The binder covers a mostly helical face of ComR, an HTH-type transcriptional repressor from Planctomycetales. This face combines nonpolar side chains with acidic and basic ones, and the starting minibinder, 63 residues long, lay across it with two helices.

Target sequence: MTRGRPREFDEKKALEAALEVFWRKGYEGASCDELLSAMGLNAGSMYAAFGDKQALYDKAFELYCETVFSKGAAALDGPGTPLENVKAMIQGISDHMSSPECKGCFVGNTLIEFGAENKEIAEMARRVMKHFQTALEQKLKAAQESGELSENVAPTEMALFLVNMAQGLNVMARANAGKEAIQSITQTALAML

Starting binder sequence: SQHKIFFEAFYAALRAQRRLRAIDKAGDGGKHADEKRRLEARLAYLLDIFDRIIAGEPVESVQ

This is the structural model for those sequences.
């Protein structure tokens, strides 16, 4: 079909704006009018570029994973030792959750909103979380093999605890618990390593 | 890296799910039957890749 016209807007910028609204408000809390206003689009243009609200949410979820979770993966595969990289990732999450523009973890928020309904997006969010849990476990095992991490630490159980702690920080950040509380929780977790 | 393979499969699965929903919503019987069948098979394969990586099994590539 050659009748499509070039869009006069940046699709990525519009999607970033949609992600911001969903990140703060959730799926149900984000009205169509608010999304359109934030994106700078009319309904026809939004539908043509992104589909319905559910499709838009799915694309925003994908963008979040590409831009935020890739940083987490980079930290785990960084230039340090396995343990140094685990600690760097934990500190990075803590710094993010302490920042004044913090909106929490979009993956965690998706699980909270849709998990009880077993929506496909919640299943994908669970898989992302589990992937990071497995990655943490492998790094902790590597840290033990190298002698960095005490044999008294159980890597499987510690990886689960750290994923839980990160989602707990998400809740604390959204509750405006404050930087000192978030840092205190973080230091307690780091001390176990 | 397993992170790269995981996200490659993950984004492909999200796109397949969106297309399958669109085909189902259109409700045109057999017009997209071959595409639907291929996407369903693709999605099943991609979900298996996820579950293997999550279980700690290394995966060499996504096809």
């Amino acid at each position: 079909m050659t009748r499509g016209r070039p869009r006069e807007f940046d699709e990525k910028k519009a999607l970033e704006a949609a992600l911001e609204v969903f990140w703060r408000k959730g799926y149900e809390g984000a009205s169509c009018d608010e999304l359109l206003s934030a994106m700078g689009l009319n309904a026809g243009s939004m539908y043509a570029a992104f589909g319905d609200k559910q499709a838009l949410y799915d694309k925003a979820f994908e963008l979040y994973c590409e831009t935020v979770f890739s940083k987490g993966a980079a930290a785990l595969d960084g230039p340090g030792t396995p343990l140094e990289n685990v600690k760097a990732m934990i500190q990075g999450i803590s710094d993010h959750m302490s920042s004044p523009e913090c909106k929490g973890c979009f993956v965690g928020n998706t699980l909270i909103e849709f998990g009880a309904e077993n929506k496909e997006i919640a299943e994908m969010a669970r898989r992302v979380m589990k992937h990071f849990q497995t990655a943490l476990e492998q790094k902790l095992k590597a840290a033990q093999e190298s002698g960095e991490l005490s044999e008294n630490v159980a890597p499987t159980e510690m990886a689960l605890f750290l994923v839980n702690m990160a989602q707990g920080l998400n809740v604390m950040a959204r509750a405006n618990a404050g930087k000192e509380a978030i840092q205190s929780i973080t230091q307690t977790a780091l001390a176990m390593l | 890296s397993q992170h790269k393979i995981f996200f490659e499969a993950f984004y492909a699965a999200l796109r397949a799910q969106r297309r399958l929903r669109a085909i189902d919503k259109a409700g045109d019987g057999g017009k997209h039957a071959d595409e639907k069948r291929r996407l369903e098979a693709r999605l099943a394969y991609l979900l298996d890749i996820f579950d293997r990586i999550i279980a700690g099994e290394p995966v060499e590539s996504v096809q």

All structures and outcomes described here were computed, with each prediction judged at the interface, and none was measured.

The binder's first helix set F6, F10 and L14 against a patch formed by target F61, C65, M124 and V128, while its R18, R21 and K25 paired with acidic target residues. The second helix gathered around target R127. Each mutant was built on and compared with the reference, meaning the best design up to that point. Substitutions always refer to the binder.

The first mutant was F6→H + F7→H. Binder F6 had rested on target R127, V128 and H131, while F7 only grazed target C65 and F69. The mutant was predicted to bind far worse. It could not be placed reliably on the target, so its contacts are unknown. Histidine is smaller and more polar than phenylalanine, and two together probably weakened the first helix's nonpolar face.

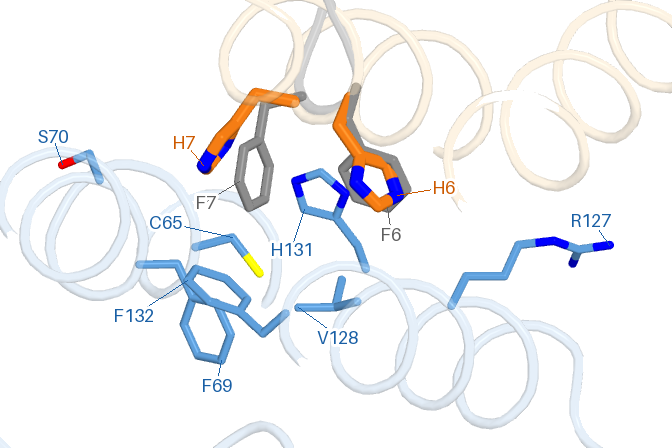
F6→H + F7→H laid onto the reference pose near target C65, F69, R127, V128 and H131, with old side chains gray, new ones orange and target residues blue. The close-ups each come from a single predicted structure, whose polar contacts are dashed; only those that persist from model to model count as bonds in the text.

In A13→R + F50→W, the alanine had made only glancing contact with target M124, and the phenylalanine had lain against target M124 and R127. The predicted effect was negative, and no dependable pose emerged. Both substitutions added bulk near the same methionine, so crowding is plausible, though either could have been responsible.

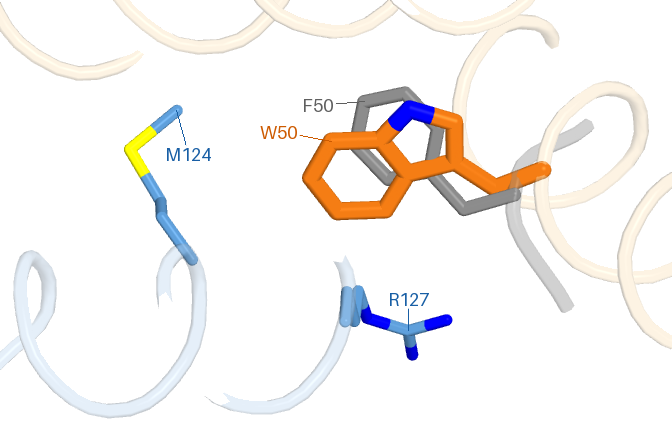
F50→W beside target M124 and R127.

Next came Y11→F + L47→A. Binder Y11 had contacted target E62 and E66 and hydrogen-bonded to the E66 backbone, while L47 brushed target M124 and R127. Predicted binding was essentially unchanged. F11 lay along target E62, C65 and E66, and binder L14 reached target F61. On the second helix, A47 only skimmed target R127, D51 lost its salt bridge to that arginine, and I54 lost contacts too. The tyrosine hydroxyl seemed dispensable, although gains and losses may have cancelled.

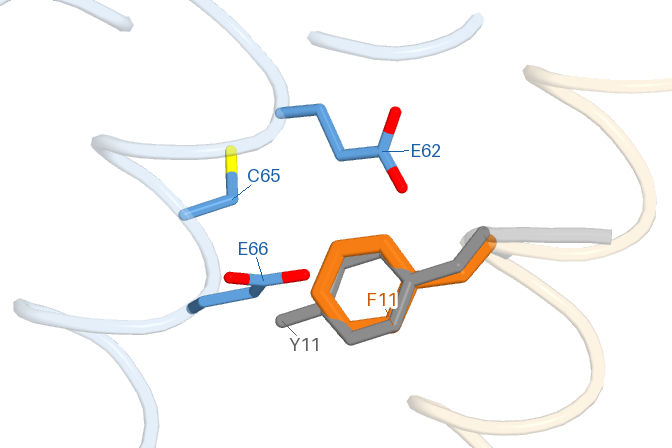
Y11→F beside target E62, C65 and E66.

F50→Y + I53→V added a hydroxyl to the ring touching target M124 and R127 and shortened an isoleucine at the fringe of target H131 and T134. The modelled interface deteriorated sharply, leaving no trustworthy placement. A hydroxyl is costly to bury without a partner, but the smaller valine might also have loosened the binder's own packing.

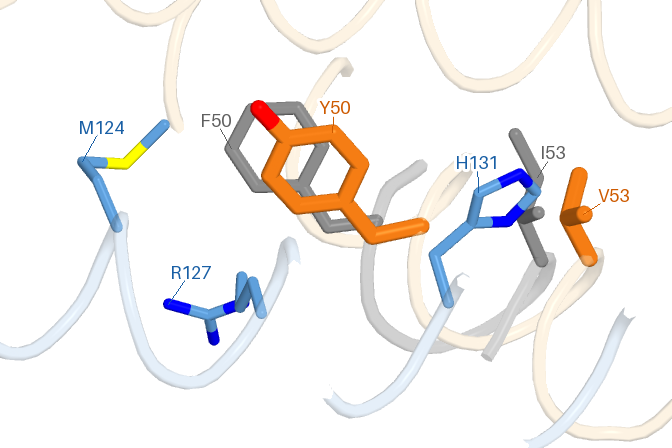
F50→Y + I53→V near target M124, R127 and H131.

L14→K + R21→Q replaced a leucine that contacted target E62 and M124, and an arginine that touched target Q54 and formed salt bridges with target D58 and E120. This mutant was predicted to bind worse, and its position on the target was uncertain. Despite the nearby acids, lysine probably suited the partly nonpolar site poorly, and neutral glutamine could not preserve the salt bridges.

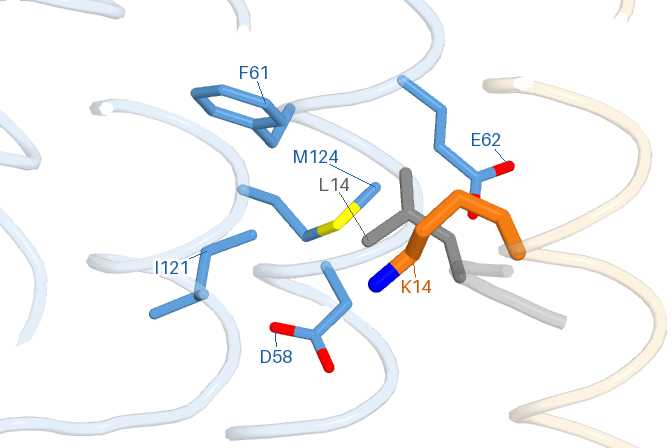
L14→K among target D58, F61, E62, I121 and M124.

Y11→L + D28→A changed the tyrosine lying on target E62 and E66, along with a loop aspartate that had no lasting target contact. The predicted effect was neutral. L11 touched only target E62, and A28 stayed clear, but binder F6 and F10 gained target F69, and F7 gained target E66. Neighboring rings apparently made up for the smaller side chain.

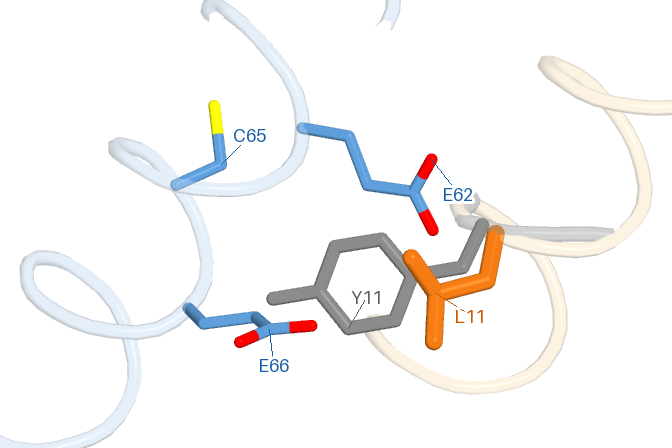
Y11→L beside target E62, C65 and E66.

In H3→N + A41→K, the histidine had sat against target A73 and H131, hydrogen-bonding to the latter, and the alanine lay away from the interface. The modelled interface improved, and this mutant became the reference. N3 kept the A73 contact and the hydrogen bond, while K41 did not engage the target. Binder F7 now reached target V128, L14 reached target F61, and Y11 hydrogen-bonded to the backbone of target C65. The compact asparagine may have let the helix settle closer, though an indirect contribution from K41 cannot be excluded.

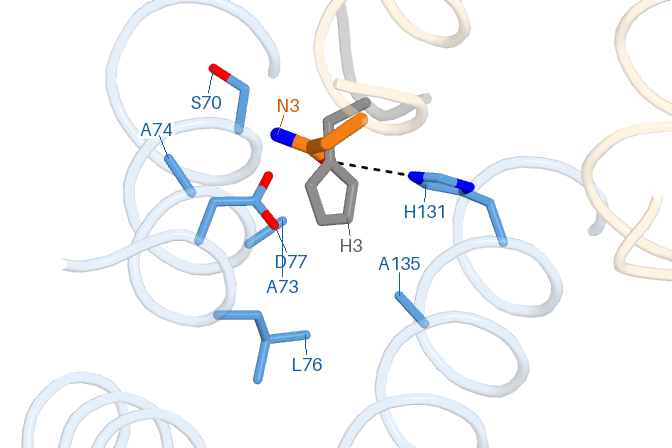
H3→N near target A73, D77 and H131.

The next mutant was F10→V + R15→N. In the reference, F10 spanned target F61, C65, M124 and V128, and R15 formed a salt bridge with target E62. Predicted binding was worse. Valine retained only M124, asparagine made no persistent contact, and binder Q17 and L47 lost their contacts with target M124 and R127, respectively. A short, branched side chain probably left the patch underfilled, with the missing charge a possible further cost.

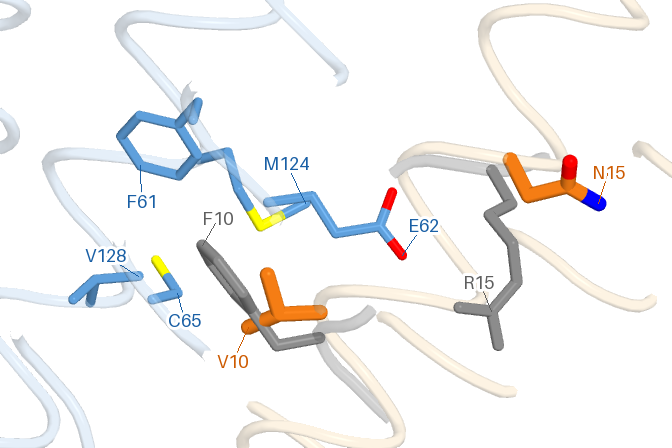
F10→V + R15→N near target F61, E62, C65, M124 and V128.

F10→Y + R18→E altered the same central phenylalanine and an arginine that lay on target D58 and K59 and paired with target E62. The predicted effect was strongly negative, and the complex could not be modelled with confidence. Glutamate would face repulsion from the target's acids, while tyrosine would push a polar group into the nonpolar patch. Either could explain the loss.

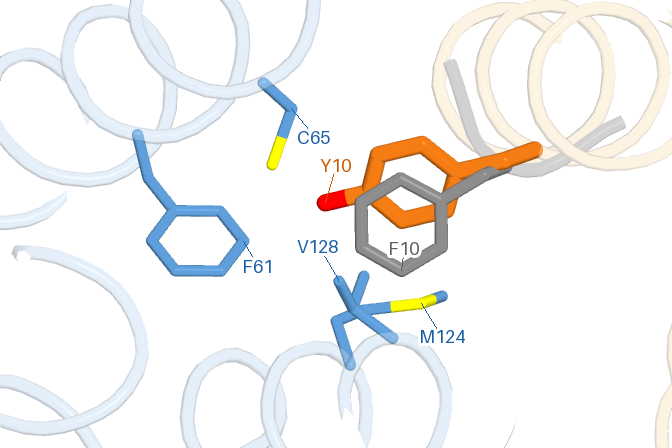
F10→Y among target F61, C65, M124 and V128.

Y11→P + F50→L removed two aromatic rings. The tyrosine had covered target E62, C65 and E66, with hydrogen bonds to the backbone of the latter two, and the phenylalanine had touched target M124 and R127. The mutant was predicted to bind far better and became the reference. P11 kept contact with target E62 and E66, L50 rested on target R127, and binder L47 gained target M124. These contacts do not readily explain so large a gain, especially as proline usually strains a helix. Leucine may have let the second helix seat better, but neither substitution was tested alone.

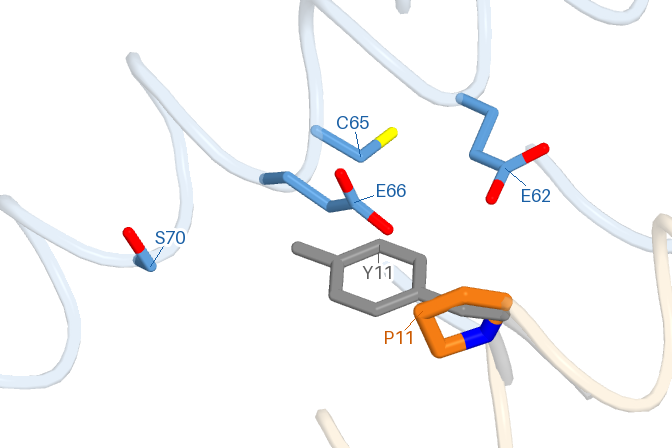
Y11→P near target E62, C65, E66 and S70.

In L14→Q + R21→K, the leucine had been nestled against target F61, E62 and M124, and the arginine touched target Q54 while bridging target D58 and E120. The modelled interface deteriorated. K21 kept the salt bridges but lost Q54, Q14 touched only target E62, and binder F7 slipped off target V128. With the charge pairing preserved, lost nonpolar contact at position 14 was the likelier cause, consistent with the earlier lysine there.

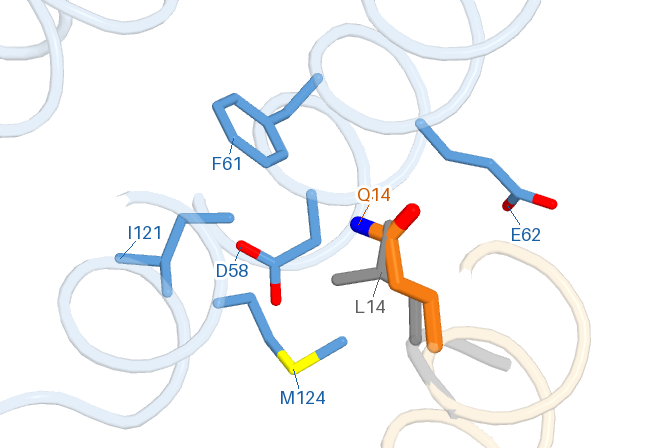
L14→Q among target D58, F61, E62, I121 and M124.

F7→I + F10→M exchanged the ring on target S70 and V128 and the ring on target F61, C65, M124 and V128. Predicted binding stayed about level. I7 shifted to target F69, and M10 covered target F61, E62, C65 and M124. Binder L14 gained target I121, while R15 lost its salt bridge, among other rearrangements. Long, flexible and nonpolar, methionine apparently filled the patch in a way that valine had not. The reference was kept.

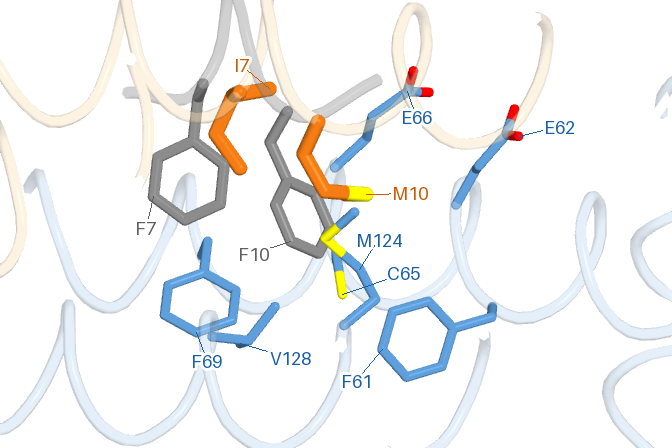
F7→I + F10→M near target F61, E62, C65, F69, M124 and V128.

L50→F + D51→M changed two neighbors of target R127: a leucine resting on it and an aspartate forming a salt bridge with it. The mutant was predicted to bind much worse and yielded no credible pose. Restoring the ring may have undone a better fit, while methionine removed the countercharge. Earlier designs had docked with F50, and one had lost this salt bridge without net cost, so the combination may have mattered.

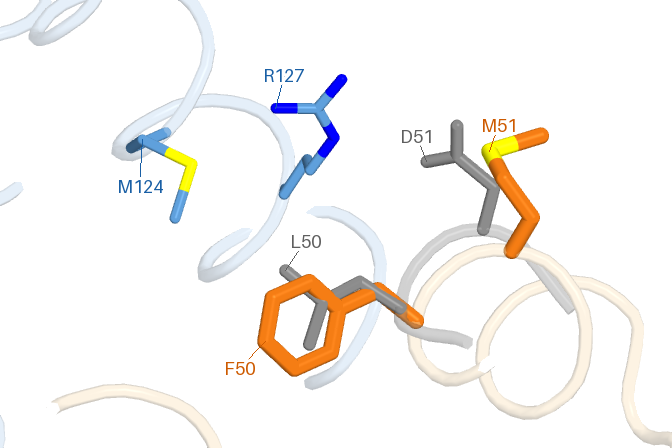
L50→F + D51→M beside target M124 and R127.

L47→T + L50→K replaced two leucines, both touching target R127 and the first also touching target M124. Here the predicted effect was severely negative, with no reliable docking arrangement. Both substitutions reduced the nonpolar surface, and lysine would have put a positive charge beside the target's arginine.

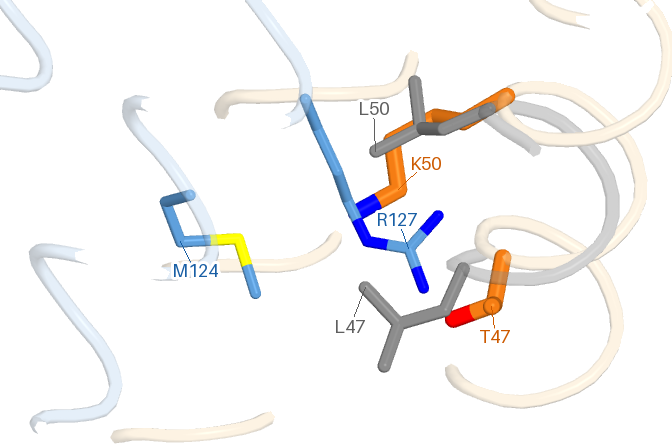
L47→T + L50→K beside target M124 and R127.

In F6→P + R21→Q, the phenylalanine had lain on target V128 and H131, and the arginine had paired with target D58 and E120. The modelled interface deteriorated greatly, and the pose was left unresolved. Proline removed a broad contact surface and may have distorted the helix, while glutamine again gave up the charge. Their separate effects remain unknown.

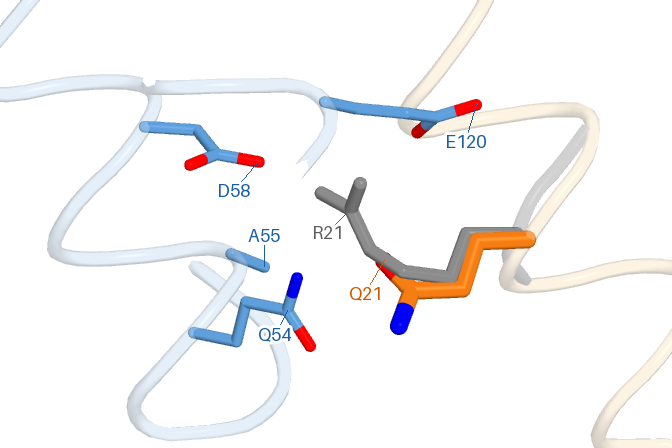
R21→Q laid onto the reference pose near target Q54, A55, D58 and E120.

P11→F + A16→I replaced the proline touching target E62 and E66 and an alanine with no consistent target contact. This mutant was predicted to bind better and became the reference. F11 added target C65, and binder R15 lay more closely against target E62, although L47 lost target M124. I16 remained off the interface. Phenylalanine may have offered more surface and a more regular helix than proline, but it had brought no net gain when it replaced tyrosine earlier, and I16 could have helped indirectly.

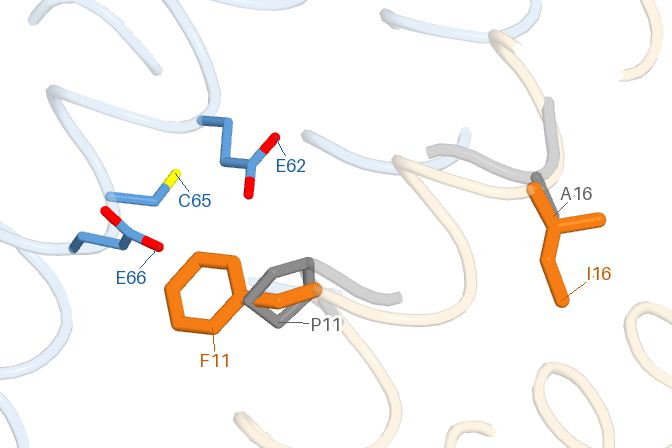
P11→F + A16→I near target E62, C65 and E66.

That mutant was the best design overall. It carried H3→N + Y11→F + A16→I + A41→K + F50→L relative to the start, had a confidently modelled interface, and was predicted to bind far better than the starting design.

Final binder sequence: SQNKIFFEAFFAALRIQRRLRAIDKAGDGGKHADEKRRLEKRLAYLLDILDRIIAGEPVESVQ

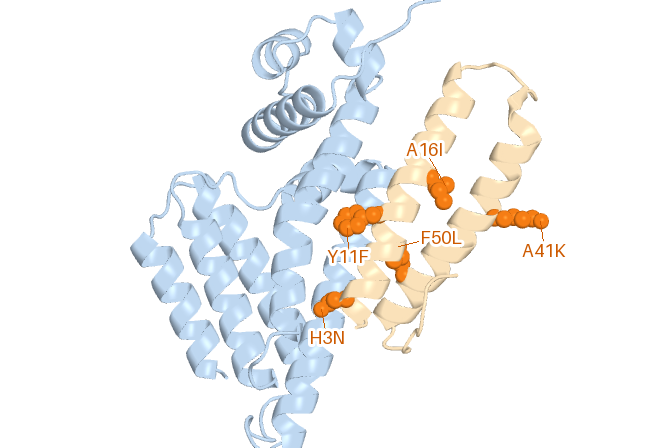
The final complex, with the target pale blue, the binder pale orange and the side chains that differ from the start shown as orange spheres.

For this target, the predictions favor a nonpolar stripe on the binder's first helix, with F6 on target V128 and H131, and F10 and L14 over target F61 and M124. Position 10 appears to need a large nonpolar side chain, either phenylalanine or methionine, and position 7 accepted phenylalanine or isoleucine. Position 11 was permissive and did not need a hydroxyl, with phenylalanine in the best design. At position 3, the predictions favor a compact polar residue such as asparagine, which in the final model hydrogen-bonded to target D77, H131 and the A73 backbone.

Beside that stripe, they favor positive charges at binder positions 15, 18, 21 and 25, facing target E62, E66, D58, E120 and D52. On the second helix, they favor aliphatic L47, L50 and I54 around target R127, with binder D51 as its countercharge. The choices to avoid, each inferred from paired substitutions, are polar residues in the nonpolar stripe, valine at 10, proline at 6, loss or reversal of the positive charges, and aromatic or positively charged side chains at 50.